Mutating a minibinder against an AIG2-like domain protein

The target was a gamma-glutamylcyclotransferase AIG2-like domain-containing protein from Chloroflexota, or possibly one domain of it. Its site combined largely hydrophobic strands with an N-terminal loop and a serine-rich loop.

Target sequence: MRRRRAPREWVQHPIFVYGTLRPGQPNYGPFIGYYTVAILPALISGMTLYSLGAYPVMVESKGDSQVRGEVIILHPAAYYRVRLRLDQLEGCAPGEETGLYRRVKRQVKLINSSSEALVWCYLGNPEALAKYPHTPIPEGDWGVYLQEREISAKHD

Starting binder, 67 residues: MKAEKYYLFWVVRNGGTTLKGIMIVFAKNKEETIELFKQAFENQGYKVVEVKLFDTLEEAIKAYEAH

Backbone model:
Amino acid sequence: MRRRRAPREWVQHPIFVYGTLRPGQPNYGPFIGYYTVAILPALISGMTLYSLGAYPVMVESKGDSQVRGEVIILHPAAYYRVRLRLDQLEGCAPGEETGLYRRVKRQVKLINSSSEALVWCYLGNPEALAKYPHTPIPEGDWGVYLQEREISAKHD
Amino acid sequence: MKAEKYYLFWVVRNGGTTLKGIMIVFAKNKEETIELFKQAFENQGYKVVEVKLFDTLEEAIKAYEAH
Repeated sequence: MRRRRAPREWVQHPIFVYGTLRPGQPNYGPFIGYYTVAILPALISGMTLYSLGAYPVMVESKGDSQVRGEVIILHPAAYYRVRLRLDQLEGCAPGEETGLYRRVKRQVKLINSSSEALVWCYLGNPEALAKYPHTPIPEGDWGVYLQEREISAKHD
Repeated sequence: MKAEKYYLFWVVRNGGTTLKGIMIVFAKNKEETIELFKQAFENQGYKVVEVKLFDTLEEAIKAYEAH
């Protein structure tokens, strides 16, 4: 018997990752890497990036500050399950919210183009961030921030 | 956000024959976007064999189901 499968298993808003979920970062492999079918470098504007030590938080800000990340397109058979796992990782799962992040839709610019994409991202809540020690990352790039820390630690 | 555009990509994994439809939602459309995605899929081992764009989700679903 043939059932009409919901085509929505193939429909996705891509996920913009800017921290520990980026390719080459610790959470990419365990949560995303096996399911990735495309990666596009991107910038999100009107955002400020902060370090909480082991991971960053991006919050909305006035002005033209940018945060660097990647747009991840997932295999359609895995998309909804991966999104559920990411919501759990980021403390956005229903009934288990931590209040630090929320998953929102935002527009990002694809690097080396004038193209834009509408993506899911995990945006920090400013009131929640204020409860933790945090350091600005002026360049808006978690990968560069970590490289600079690694270089400094080697010379100390 | 404002109007969304629906990109429907049909891709084949390199070395495979199974066609898979992947629908991606974007806020803005540019001709260069398609080339960026083709390259991004190819970098992950997928060849794009067809791309269609739609203004509405309903049109995109109909095209997917008719394929």

All structures and outcomes here were computed predictions, and nothing was measured at the bench. Every mutation was in the binder, and each mutant was built from and compared with the reference, meaning the best design up to that point.

1. Val25 to Asp changed a residue in the binder's second strand that made a backbone hydrogen bond with target Gln12 and rested against target His13. Under this mutation, predicted binding was far worse. The mutant could not be placed reliably on the target and was dropped. Aspartate, charged and a poor strand former, probably disrupted the backbone pairing.

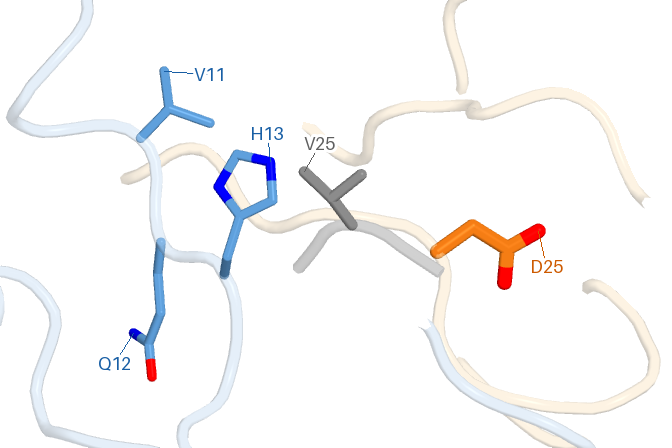
Val25 to Asp beside target Val11, Gln12 and His13, with the old side chain gray, the new one orange and target residues blue. Only one of the repeated predictions is pictured each time, with dashes for its possible hydrogen bonds; the text counts only contacts that most of the models share.

2. Leu36 to Lys and Glu65 to Lys came together. Leu36, in the first helix, had touched target Leu110, and Glu65, in the second, had formed a salt bridge with target Arg4. As I saw it, the pair was a large gain for predicted binding, and it became the reference. The binder shifted: Lys36 hydrogen-bonded to the backbone of target Ile111 and met target Ser113, while Lys65 lay against target Trp10. Binder Lys2 also gained a salt bridge with target Glu116. The new seating may explain the gain, but neither mutation could be credited alone.

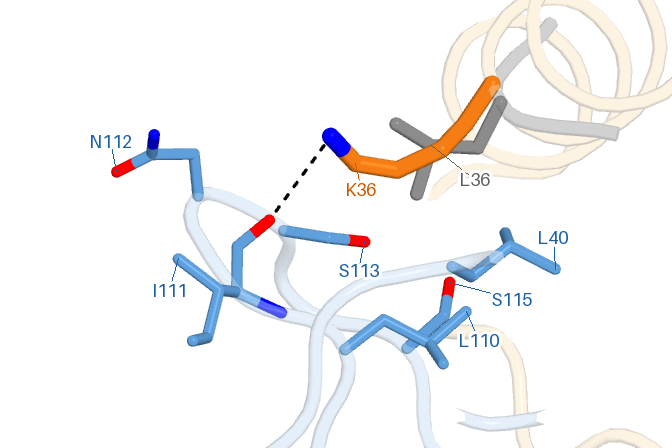
Leu36 to Lys beside target Leu110, Ile111, Asn112 and Ser113.

3. Tyr46 to Gln altered a loop residue that leaned on target Val37. My comment on this one was that it seemed to help modelled binding, so it joined both lysines in the reference. Gln46 still touched target Val37 and added a hydrogen bond to its backbone, a likely benefit of the flexible amide. Elsewhere, binder Tyr7 reached target Val11 and binder Trp10 reached target Val37 and Ile73, while binder Lys2 lost its salt bridge.

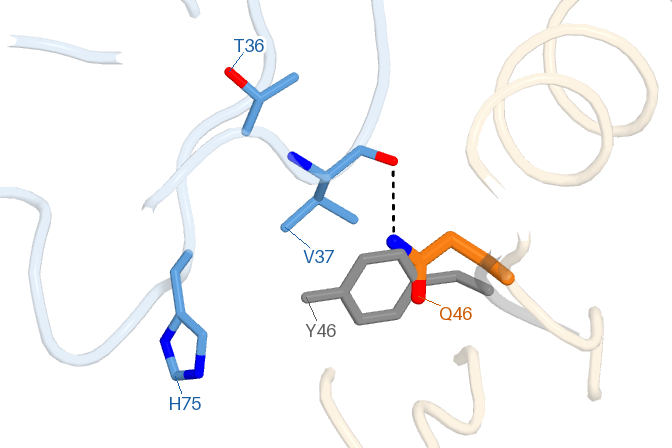
Tyr46 to Gln near target Thr36, Val37 and His75.

4. Phe41 to Met was paired with Tyr64 to Val. Phe41, in the first helix, had covered target Val37, Ala38 and Ile73, and Tyr64, in the second, had touched target Pro7 and Trp10. Under these mutations, predicted binding was essentially unaffected, and neither was kept. Met41 only grazed its patch, and Val64 retained target Trp10. New contacts, including binder Ile22 with target Val11, may have compensated.

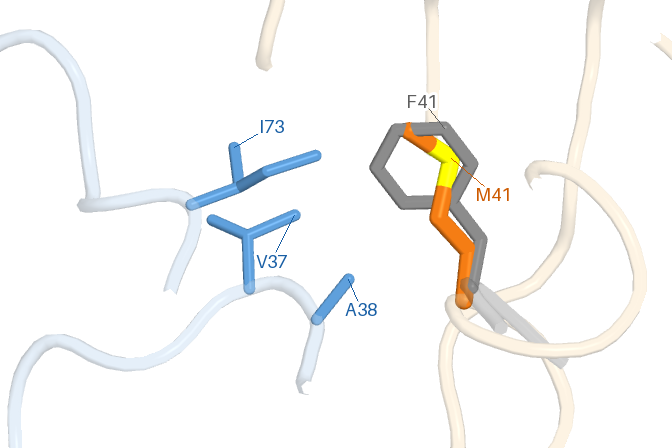
Phe41 to Met facing target Val37, Ala38 and Ile73.

5. Phe41 to Leu, alone, removed the same ring from target Val37, Ala38 and Ile73. I read it as a non-event for computed binding, and the reference stood. Leucine held the first two contacts, suggesting that a smaller hydrophobic side chain sufficed.

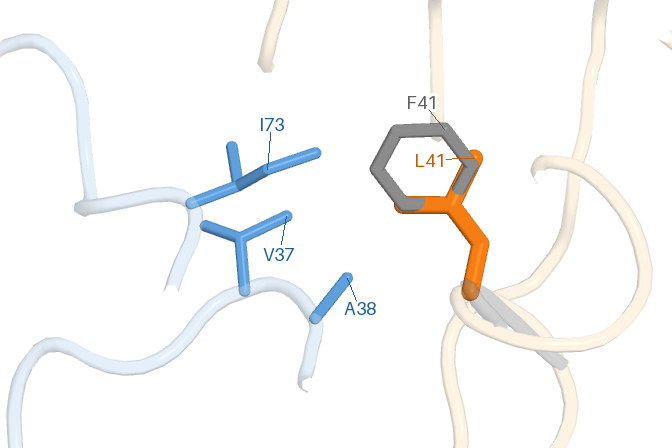
Phe41 to Leu facing target Val37, Ala38 and Ile73.

6. Val25 to Arg came with Gln46 to Ile. Val25 by now only brushed target Glu116 and Ala117, while Gln46 bonded to the backbone of target Val37. My comment was that the pair seemed to hurt predicted binding badly. No reliable complex emerged, and both were discarded. A bulky charge in the strand, the loss of the amide, or both could have been responsible.

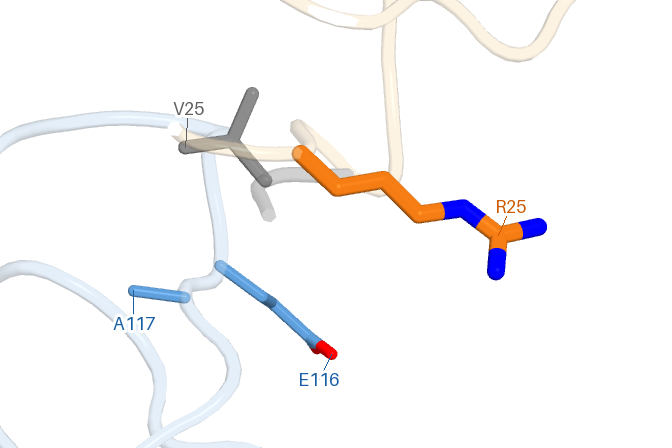
Val25 to Arg, laid onto the earlier design's pose, near target Glu116 and Ala117.

7. Glu32 to Asp and Lys36 to Gln changed first-helix residues that hydrogen-bonded to target Ser114 and the target Ile111 backbone, respectively. Under the pair, modelled binding was about the same, so the reference remained. Asp32 made no lasting contact. Gln36 kept the backbone bond, added one to target Ser113 and touched target Leu40 and Leu110, perhaps offsetting that loss.

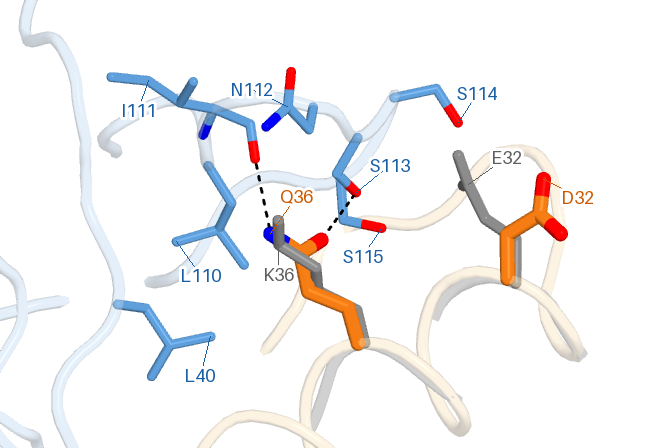
Lys36 to Gln and Glu32 to Asp beside target Leu40 and Leu110 through Ser115.

8. Asn29 to Glu changed a loop residue that just skimmed target Ser114. To my eye, this was a large loss for predicted binding, and it was rejected. The binder moved, pulling its Tyr7 off target Val11 and its Trp10 off target Val37 and Ile73. Glu29 itself hardly reached target Ser115, so local contacts did not explain the result. Asparagine may have supported the loop's shape.

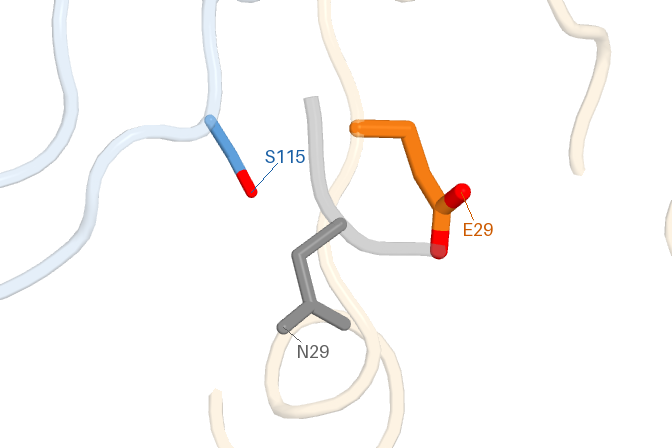
Asn29 to Glu near target Ser115, with the old binder laid onto the new pose.

9. Leu57 to Tyr enlarged a second-helix residue in faint contact with target Trp10 and Val11. I noted that it seemed not to matter for predicted binding, and leucine stayed. The ring settled against both target residues, but extra packing there apparently added little.

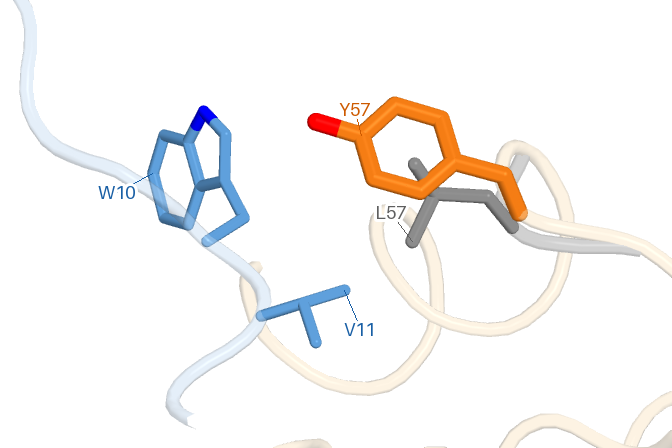
Leu57 to Tyr beside target Trp10 and Val11.

10. Met23 to Gln replaced a second-strand residue lying against target Pro14 and Ile73. Under this mutation, computed binding hardly moved, and it was not adopted. Glutamine, similar in length but polar, kept only target Pro14, suggesting that the other contact was dispensable.

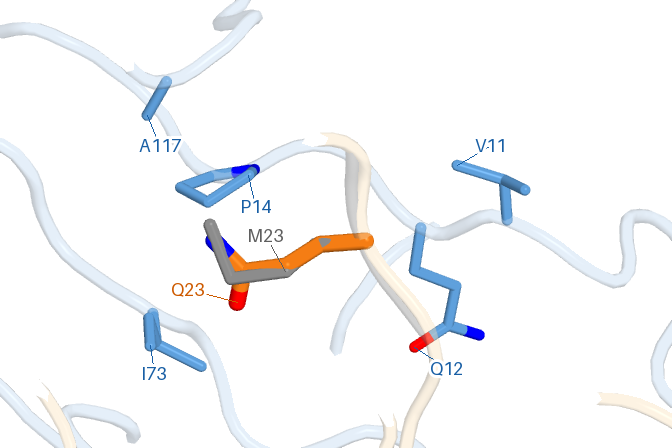
Met23 to Gln among target Val11, Gln12, Pro14, Ile73 and Ala117.

11. Tyr64 to Phe removed the hydroxyl from the ring touching target Pro7 and Trp10. I saw it as a non-event for predicted binding, and tyrosine stayed. Phenylalanine still met target Trp10, as valine had, so the hydroxyl appeared unnecessary.

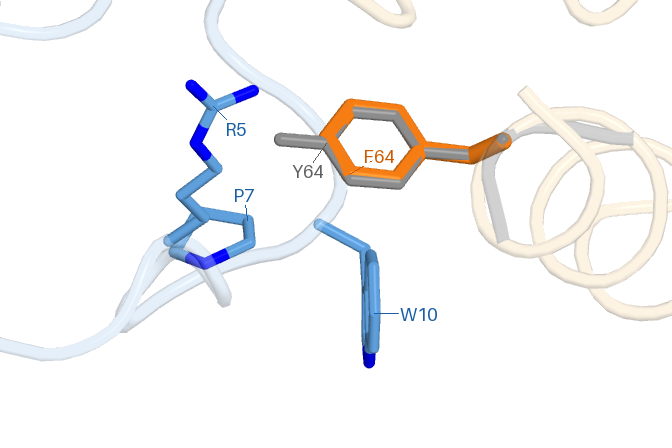
Tyr64 to Phe near target Arg5, Pro7 and Trp10.

12. Phe41 to Leu was combined with Gln44 to Lys in the first helix. Both old residues had touched target Val37 and Ala38, with Phe41 also reaching target Ile73 and Gln44 target Ile39. My comment was that the pair seemed neutral for modelled binding, and it was set aside. Leu41 kept only target Ala38, while Lys44 preserved glutamine's contacts and added target Thr36, probably because its long side chain could lie along the same surface.

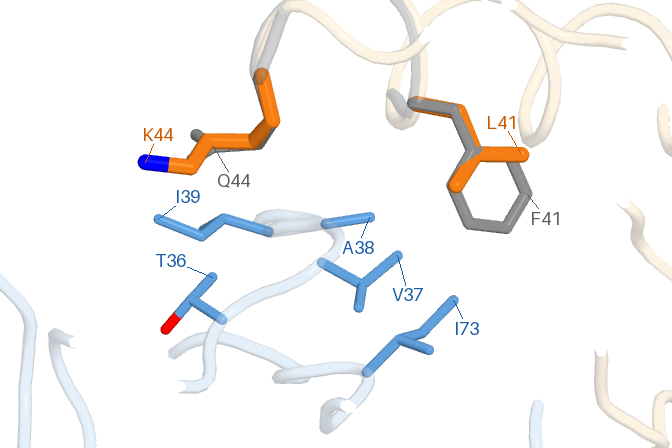
Gln44 to Lys and Phe41 to Leu beside target Thr36 through Ile39 and Ile73.

13. Phe26 to His accompanied Lys36 to Gln. Phe26, in the second strand, had touched target Gln107 and paired with the backbone of target Glu116, while Lys36 had contacted target Leu110, Ile111 and Ser113. Under both mutations, expected binding was about unchanged, and the reference held. His26 kept the pairing and hydrogen-bonded to target Gln107, and Gln36 again bonded to target Ile111 and Ser113. The preserved backbone bonds may explain the tolerance.

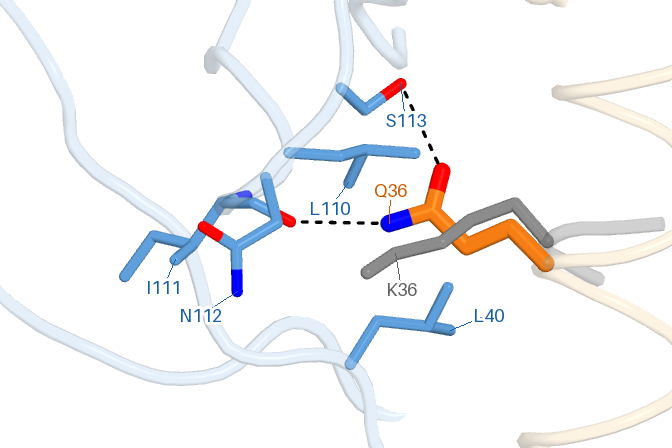
Lys36 to Gln beside target Leu40 and Leu110 through Ser113.

14. Lys36 to Leu and Gln44 to Ala removed, respectively, the side chain bonding to target Ile111 and the one spanning target Val37 through Ile39. I judged the pair a non-event for predicted binding, and it went no further. Leu36 nestled against target Leu40 and Leu110, while Ala44 scarcely reached the target. Hydrophobic packing may have replaced the hydrogen bond, which cautioned against crediting Lys36 for the second mutant's gain.

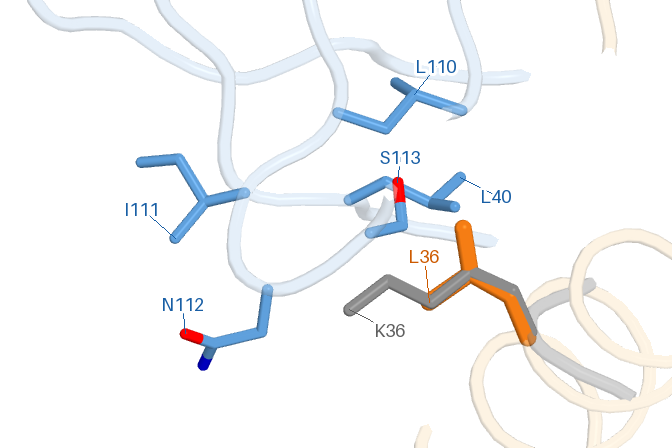
Lys36 to Leu beside target Leu40 and Leu110 through Ser113.

15. Trp10 to Tyr, in the binder's first strand, shrank a side chain that covered target Val37, Ile73 and Pro76. I noted no real effect on computed binding, and tryptophan stayed. Tyrosine retained only target Ile73, but binder Leu19 picked up target Val37, possibly filling in.

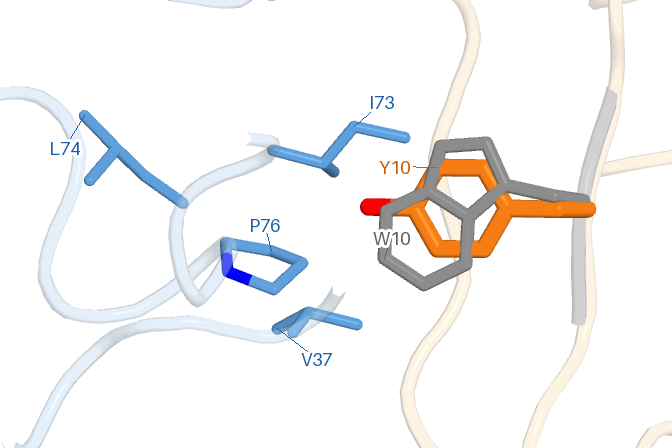
Binder Trp10 to Tyr near target Val37, Ile73, Leu74 and Pro76.

16. Ile24 to Lys came with Lys36 to Asn. Ile24, in the second strand, had touched target Val11 and paired with the backbone of target Leu118, while Lys36 had bonded to target Ile111. Under these mutations, predicted binding stayed about level, and neither was carried forward. Lys24 kept the pairing, which plausibly mattered more than the side chain. Asn36 hydrogen-bonded to target Ser113, and binder Thr33 lost its bond to target Ser115.

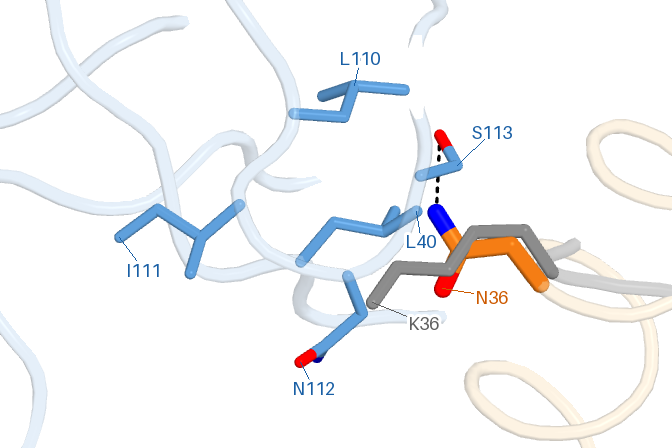
Lys36 to Asn beside target Leu40 and Leu110 through Ser113.

17. Lys20 to Tyr was paired with Gln46 to Met. Lys20, in the second strand, had only grazed target Pro76, while Gln46 had bonded to the target Val37 backbone. As I saw it, this was a large loss for modelled binding, and the mutant was dropped. Tyr20 met target His75, Met46 touched target Val37 without the bond, and the binder shifted, losing contacts made by its Tyr7 and Trp10. The missing amide was a plausible cause, though the new tyrosine could not be excluded.

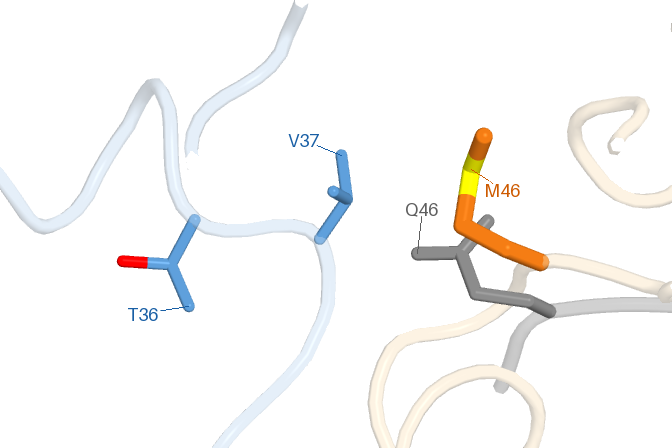
Gln46 to Met near target Thr36 and Val37.

18. Trp10 to Tyr and Glu32 to Asp changed the binder's ring over target Val37, Ile73 and Pro76 and its hydrogen-bond partner for target Ser114. My comment was that they seemed not to matter for predicted binding, and the reference stood. Tyr10 touched only target Ile73 and Asp32 had no stable partner, suggesting that the lost contacts contributed little.

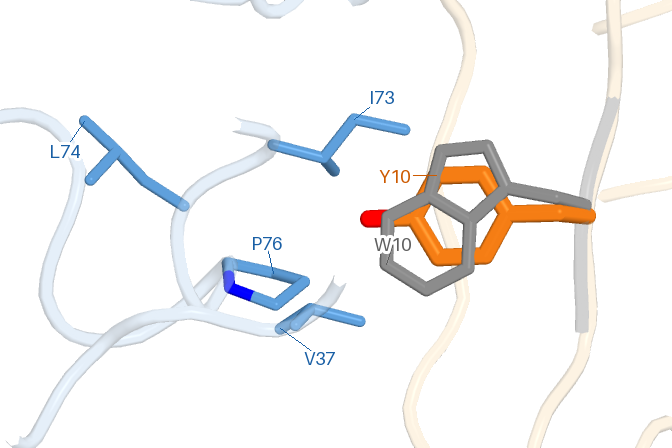
Binder Trp10 to Tyr beside target Val37, Ile73, Leu74 and Pro76.

The best design was the third mutant, carrying Leu36 to Lys, Tyr46 to Gln and Glu65 to Lys. It was predicted to bind far better than the start, with a confidently modelled interface.

Final sequence: MKAEKYYLFWVVRNGGTTLKGIMIVFAKNKEETIEKFKQAFENQGQKVVEVKLFDTLEEAIKAYKAH

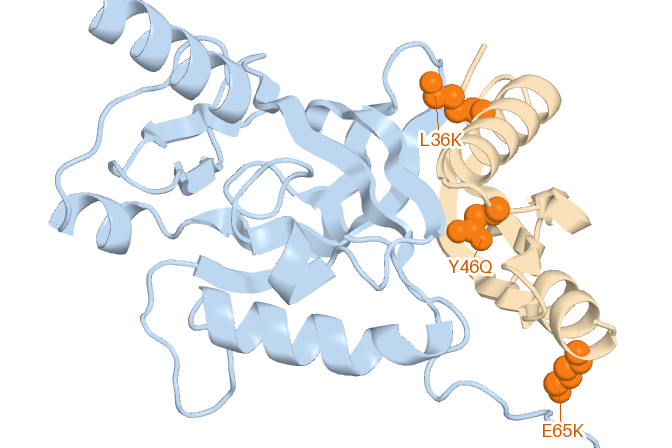
The whole final complex, with the target pale blue, the binder pale orange and side chains that differ from the start as orange spheres.

Overall, the predictions favored a binder strand whose Ile22, Ile24 and Phe26 paired with the backbone of target Gln12, Leu118 and Glu116, respectively. Beside it, binder Trp10, Met23, Phe37, Ala40 and Phe41 covered the hydrophobic surface around target Val37, Leu40 and Ile73, with tyrosine tolerated at position 10, glutamine at 23, and leucine or methionine at 41. Binder Ile61, Tyr64 and Lys65 gathered around target Trp10, where position 64 also accepted phenylalanine or valine.

The clearest modelled gain from a single mutation came with glutamine at binder position 46, able to hydrogen-bond to the target Val37 backbone. Position 36 accepted either a polar side chain bonding to the serine-rich loop or a leucine packing nearby. The predictions argued against aspartate at binder position 25 and glutamate at 29. Less certainly, since each came with another mutation, they also disfavored arginine at 25, tyrosine at 20 and a purely hydrophobic side chain at 46.